# Tuning a minibinder against Actinomyces glutaredoxin

The target is glutaredoxin from Actinomyces: MVVVYGRPGCGACFATKRALTARGVDFAWRDISADPAAARKAKEIAGRLGERSLPIVTTDRDAWAGFRKDRIGALPPDVGGRSRPAATPTREFAMSPGM

The starting minibinder is: SLEKEKIKKFLDGAYEEIKNYSPEHAEGWKSFFNQLFRQSESISEAYEDVVATFAGMYTDPGAKKVVERMKKIYEKLA

Predicted starting complex, target first:
Amino acid sequence: MVVVYGRPGCGACFATKRALTARGVDFAWRDISADPAAARKAKEIAGRLGERSLPIVTTDRDAWAGFRKDRIGALPPDVGGRSRPAATPTREFAMSPGM
Amino acid sequence: SLEKEKIKKFLDGAYEEIKNYSPEHAEGWKSFFNQLFRQSESISEAYEDVVATFAGMYTDPGAKKVVERMKKIYEKLA
């Protein structure tokens, strides 16, 4: 389970999500500007890492801060894909294209 | 190294363009570019990451002009 903690307008956050998507890694997005619990969790993890950069990324076995191509590239190929038990058709999201 | 100097010049120029477009996010973009400087081995790698990220986030005409200006910076340095 991969979780990305960040905020809108964060380039490193967008780059991280883009890289995870390109690798087929499923992840949860947590907006720390809109979710106080996510903000507290991200701050706790950042404190343990000794880092202040966004995003904060967690996996089952690791955590890092910032856009880390080396860490994303090292993820097992099926980390997120196997945790998606029913592949939701992306065509349904295309019917609401406002984003 | 000479390649790292090209990467730095590109990122500095791209940062100014993006800061002018989106000043409220400038601190985050600066941090992101510092990360790219450490990780990138070539100017083309840095350029691709910057443009893919920025153009993925913003599609208005102003953003497209920023992308074009970043491309010109890259072409001058590459």

All structures and effects here come from comparing computer predictions of the interface, not from measurements.

## Around the target's Phe67 and Lys69

The first step mutates the binder's third helix with Glu45Ile/Asp49Asn, and predicted affinity decreases sharply. Both original residues form salt bridges with the target's Lys69. Afterwards, Ile45 only grazes that lysine, and Asn49 makes faint contact with the target's Arg18. Removing two negative charges beside a positive one is a plausible cause, though the cost of each mutation can't be separated. The starting design remains the baseline.

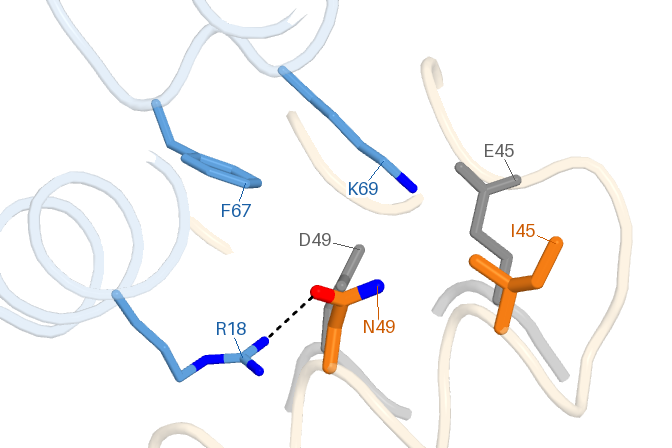
Glu45Ile/Asp49Asn, with old side chains in gray, new ones in orange and the target's Arg18, Phe67 and Lys69 in blue. Only one of the repeated predictions is pictured each time, with dashes for its possible hydrogen bonds; the discussion ignores those that don't recur across predictions.

With Gln39Asn/Ala52Asp, the design is much less likely to bind, by the model. Gln39, on the binder's second helix, hydrogen-bonds to the target backbone at Phe67 and Lys69; asparagine, one carbon shorter, loses both bonds. On the third helix, Ala52 rests against the target's Arg18, which aspartate hardly engages. Either loss could matter, and new packing between the binder's Asp49 and the target's Lys69 doesn't compensate.

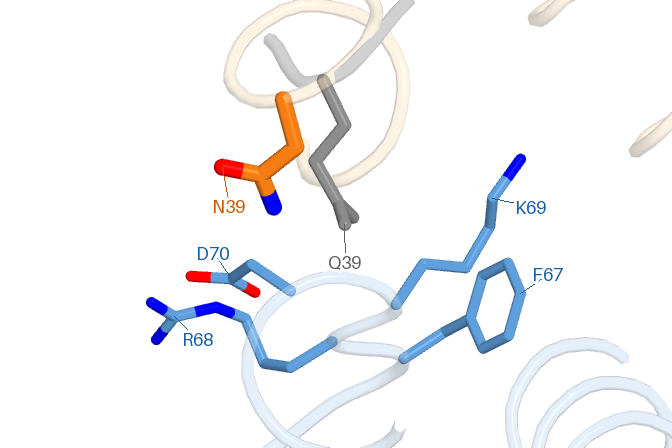
Gln39Asn beside the target's Phe67, Arg68, Lys69 and Asp70.

Next comes Gln39Ser alone, which lowers predicted affinity. Both backbone hydrogen bonds disappear, leaving a light touch on the target's Lys69. Serine can hydrogen-bond too, but its hydroxyl probably sits too close to the helix to span the gap.

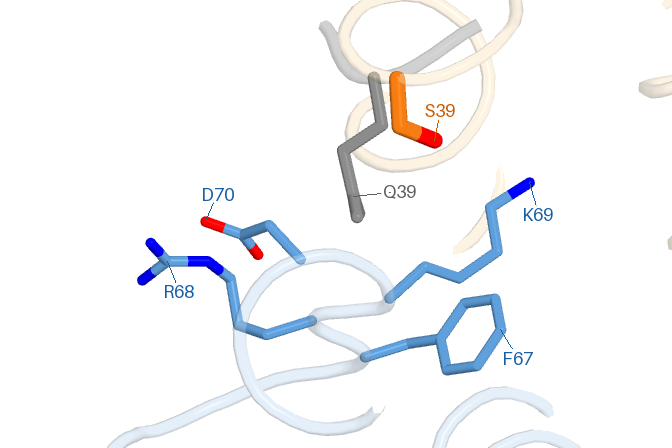
Gln39Ser with target residues Phe67 through Asp70.

Leu36Gln, on the second helix, brings a large decrease in predicted affinity. Leucine lies against the ring of the target's Phe67, whereas glutamine only skims Phe67 and Lys69. The binder's Thr53 picks up contact with the target's Ala15, but that seems a poor trade for a hydrophobic partner beside an aromatic ring.

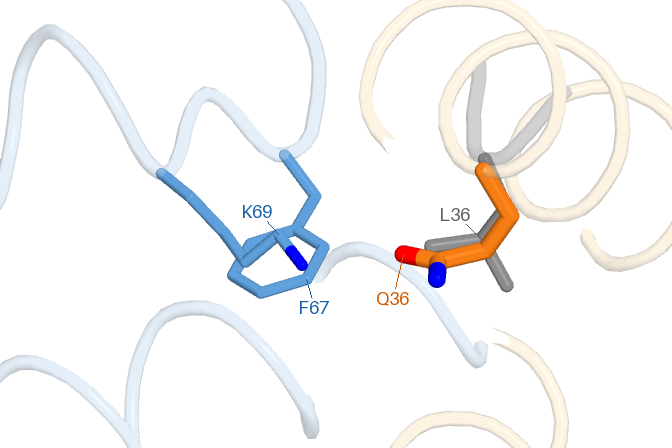
Leu36Gln next to the target's Phe67 and Lys69.

Gln39Asp makes binding less likely, by the model. The two backbone bonds give way to marginal contact with the target's Phe67. All three replacements at this position are shorter than glutamine and all lose these bonds, which suggests that reach matters as well as polarity.

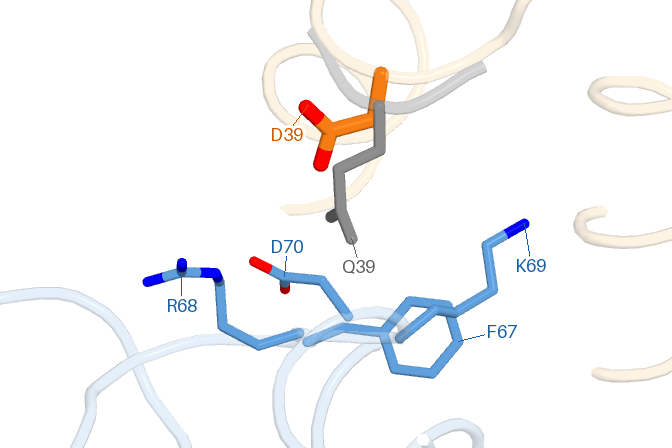
Gln39Asp facing the target's Phe67, Arg68, Lys69 and Asp70.

Back on the third helix, Asp49Gln/Val51Ile increases predicted affinity. Position 49 exchanges its salt bridge with the target's Lys69 for packing against Phe67, while position 51 has no consistent target contact before or after. The longer glutamine may cover the ring better, or isoleucine may help the binder's own packing; this step can't distinguish the two. Both mutations enter the baseline.

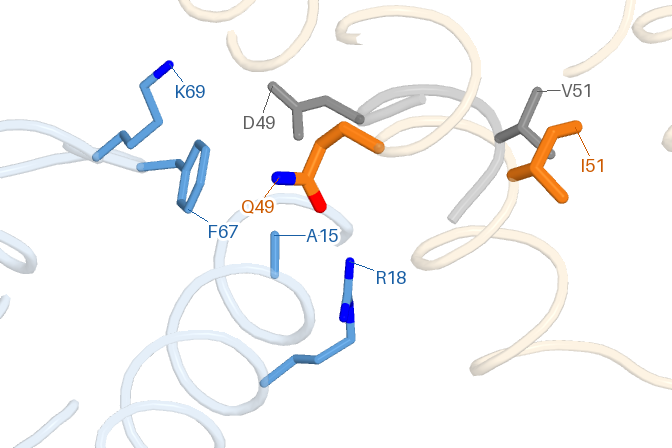
Asp49Gln/Val51Ile with the target's Ala15, Arg18, Phe67 and Lys69.

## The periphery and the target's arginines

Gly62Ala, in the binder's fourth helix, leaves predicted affinity essentially unchanged. Neither residue keeps contact with the target. Alanine generally suits a helix better than glycine, but no benefit shows here, so the baseline keeps Gly62.

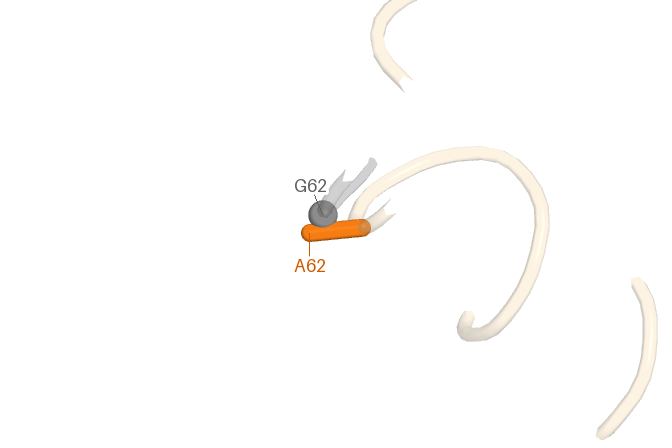
Gly62Ala, with no target residue near enough to draw.

After Gly28Asp on the second helix, the model rates the design more likely to bind. Glycine has no lasting contact here, but aspartate forms a salt bridge with the target's Arg7 and nestles against Cys10. The gain probably comes from placing a complementary charge at a previously unused position. Asp28 joins the baseline.

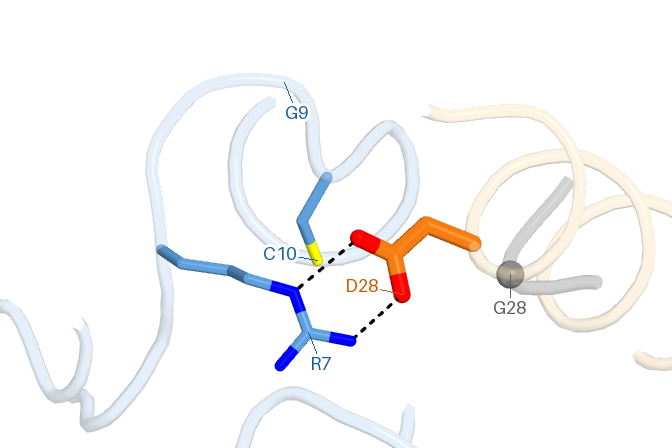
Gly28Asp alongside the target's Arg7, Gly9 and Cys10.

Gln49Glu makes no appreciable difference to predicted affinity. Glutamate, similar in shape to glutamine, preserves the contact with the target's Phe67 and adds a salt bridge to Arg18. An extra ion pair doesn't always pay, perhaps because the charges must shed water to meet. Gln49 stays.

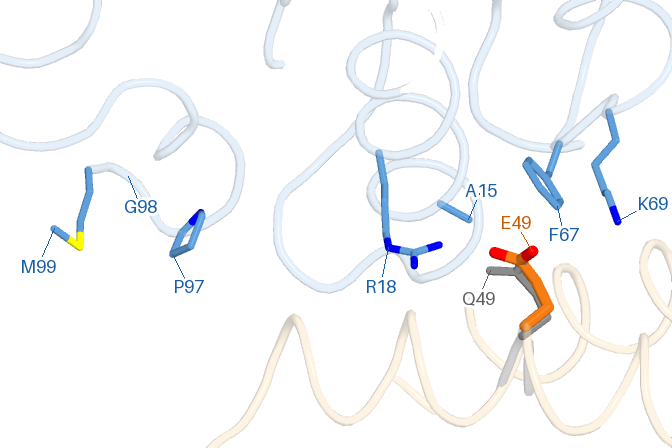
Gln49Glu among target residues including Ala15, Arg18, Phe67 and Lys69.

## The surface from the target's Gly9 to Phe67

Predicted affinity falls steeply with Met57Gln. From the binder's third helix, methionine spreads across the target's Gly9, Gly11 and Phe14, while glutamine holds on to Phe14 alone. Glycines leave the backbone exposed, and a flexible nonpolar side chain seems to cover that surface better than a polar amide.

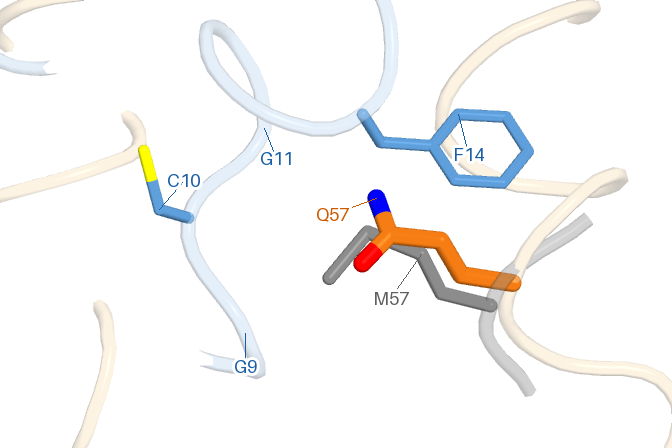
Met57Gln against the target's Gly9, Cys10, Gly11 and Phe14.

Gln35Val, on the second helix, leaves the design far less likely to bind, by the model. Glutamine sits against the target's Gly66 and hydrogen-bonds to the backbone of Phe67. Valine's short side chain can't form that bond and scarcely reaches Phe67. The binder's Gln39 also loses its bond to Phe67, suggesting that the two glutamines work together.

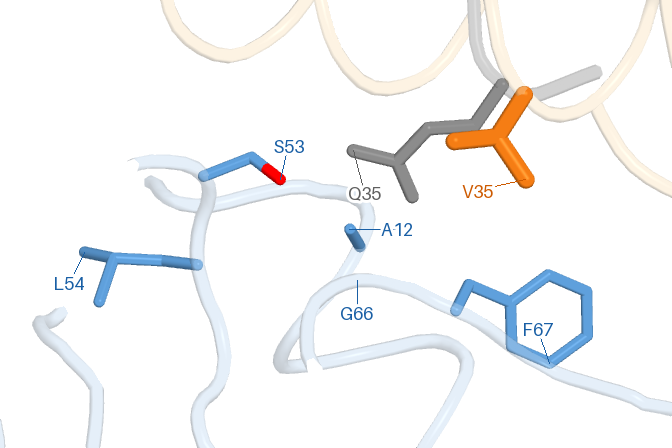
Gln35Val near the target's Ala12, Ser53, Leu54, Gly66 and Phe67.

One turn away on the same helix, Phe32Leu greatly decreases predicted affinity. Phenylalanine spans the target's Gly11, Ala12, Ala15 and Phe67, and leucine retains all but Ala15. That is a modest change in contacts for such a large effect. The broad, flat ring may fill this space in a way that a smaller, branched side chain cannot.

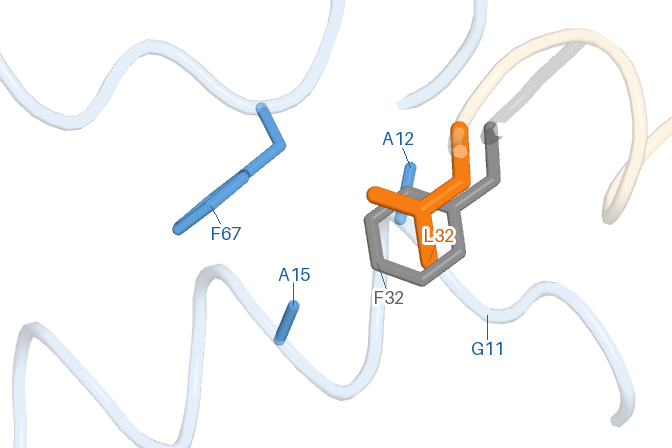
Phe32Leu with the target's Gly11, Ala12, Ala15 and Phe67.

The next step, Asp28Leu, makes binding much less likely in the model. The salt bridge to the target's Arg7 is gone, leucine merely brushes Arg7, Gly9 and Cys10, and the binder shifts on the target. Since the original glycine also lacks the bridge, poorly accommodated bulk may add to the cost of losing the charge.

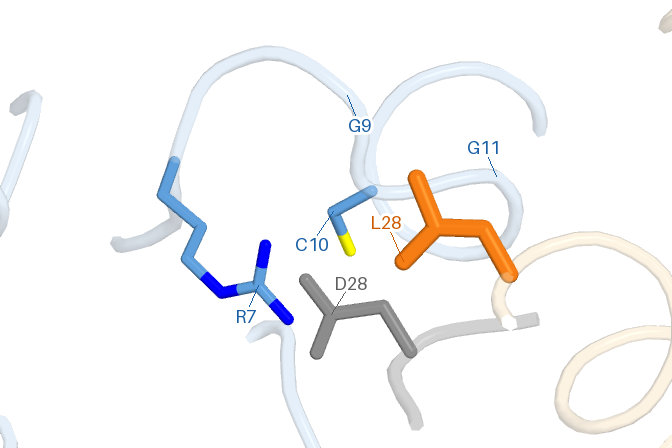
Asp28Leu beside the target's Arg7, Gly9, Cys10 and Gly11.

Predicted affinity holds about level with Ala52Leu. In the current baseline, this third-helix alanine has only glancing contact with the target's Phe14 and Arg18, and leucine does no more. The position appears to have spare room, but the mutation isn't carried forward.

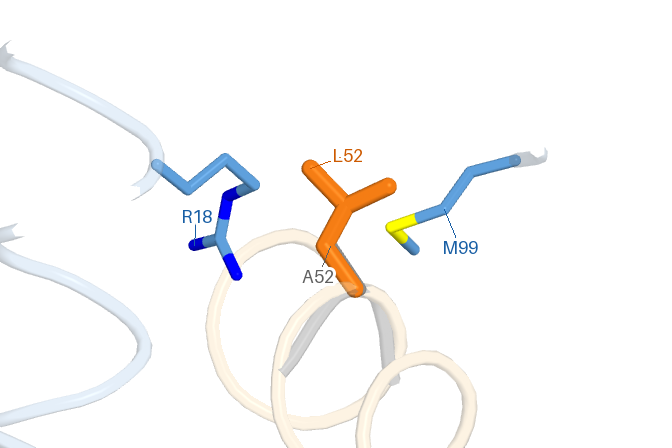
Ala52Leu near the target's Arg18 and Met99.

Phe32Gln/Met57Lys sharply reduces the modelled likelihood of binding. The original side chains together cover target residues including Gly9, Gly11, Phe14 and Phe67. The variant can't be placed reliably on the target, so its contacts are unknown. Putting a polar and a charged residue on this largely nonpolar surface is a likely problem, consistent with the single mutations at both positions.

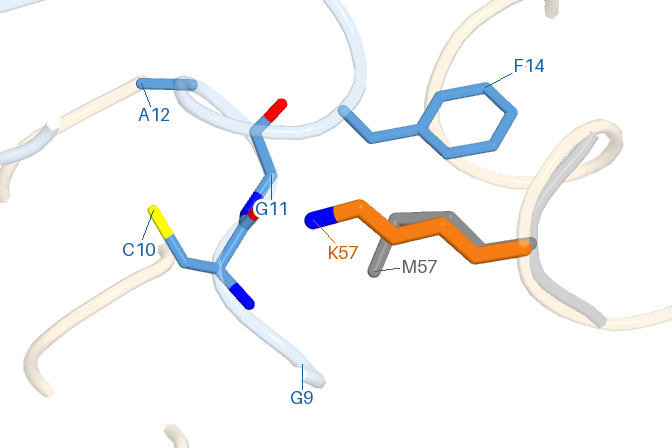
Met57Lys, laid onto the earlier design's pose, with the target's Gly9 through Ala12 and Phe14.

## The flanks at the target's Lys69 and Phe14

Ser40Asp, in the loop after the binder's second helix, raises predicted affinity. Serine has no stable target contact, whereas aspartate forms a salt bridge with the target's Lys69. The binder's Gln39 now also packs against that lysine, and its Gln35 gains a hydrogen bond to the backbone of the target's Leu54. The new charge may help seat this whole stretch, and Asp40 becomes part of the baseline.

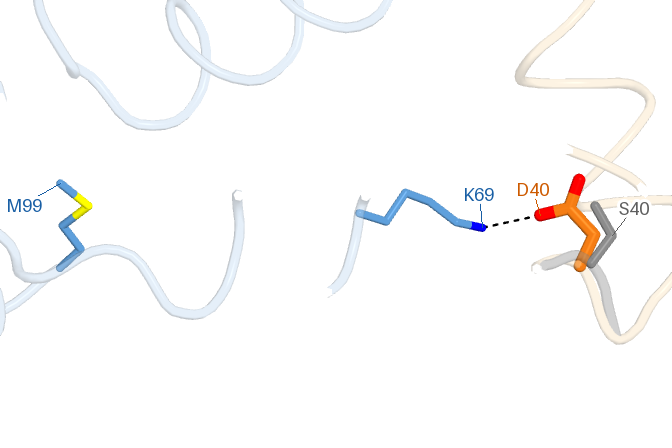
Ser40Asp with the target's Lys69 and Met99.

With Thr53Trp on the third helix, the design is far less likely to bind, by the model. Threonine fits against the target's Gly11 and Phe14. With tryptophan, no dependable arrangement of the complex emerges, so there are no new contacts to inspect. Its double ring is plausibly too large for the space.

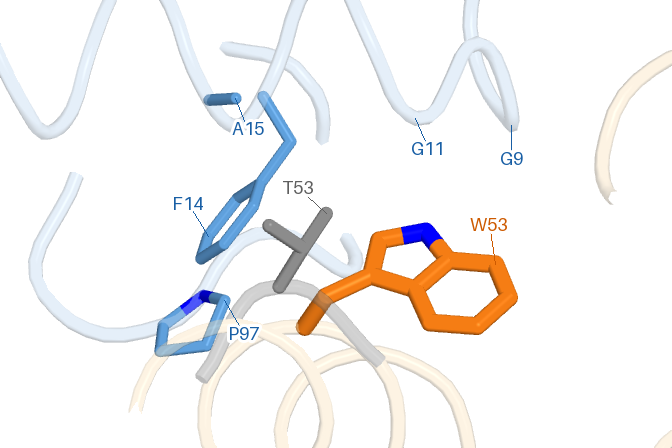
Thr53Trp among target residues including Gly9, Gly11, Phe14 and Ala15.

## The whole interface

The best design carries Gly28Asp/Ser40Asp/Asp49Gln/Val51Ile. Its predicted affinity is much higher than the starting design's, and its interface is modelled with confidence.

Its sequence is: SLEKEKIKKFLDGAYEEIKNYSPEHAEDWKSFFNQLFRQDESISEAYEQVIATFAGMYTDPGAKKVVERMKKIYEKLA

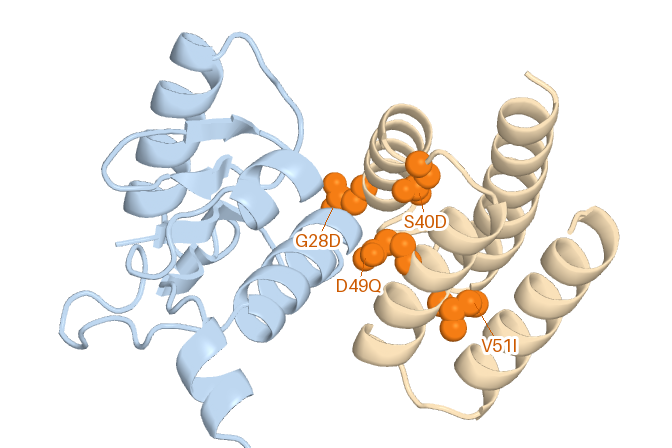
The final complex, with the target in pale blue, the binder in pale orange and side chains that differ from the start as orange spheres.

The predictions favor a binder that closely covers the target's Gly9, Gly11, Ala12, Phe14, Ala15 and Phe67. On the binder, that means an aromatic ring at 32, a hydrophobic leucine at 36, a compact residue at 53 and a flexible nonpolar chain at 57. The binder's His25 and Trp29 also touch this surface, but are untested. Glutamines at 35 and 39 supply the long polar side chains that reach the target's backbone.

Around this core, the model prefers acidic binder residues facing the target's positive charges: Asp28 for Arg7, and Asp40 for Lys69. The binder's Glu45 also pairs with that lysine, though its contribution is never isolated. Position 49 does about equally well with glutamine or glutamate against the target's Phe67, while leucine at 52 and alanine at 62 offer no clear gain.

The changes to avoid, by these predictions, are shortening the glutamines at 35 and 39, making the nonpolar core polar, shrinking the ring at 32, putting a large ring at 53 and replacing the acid at 28 with a hydrophobic side chain.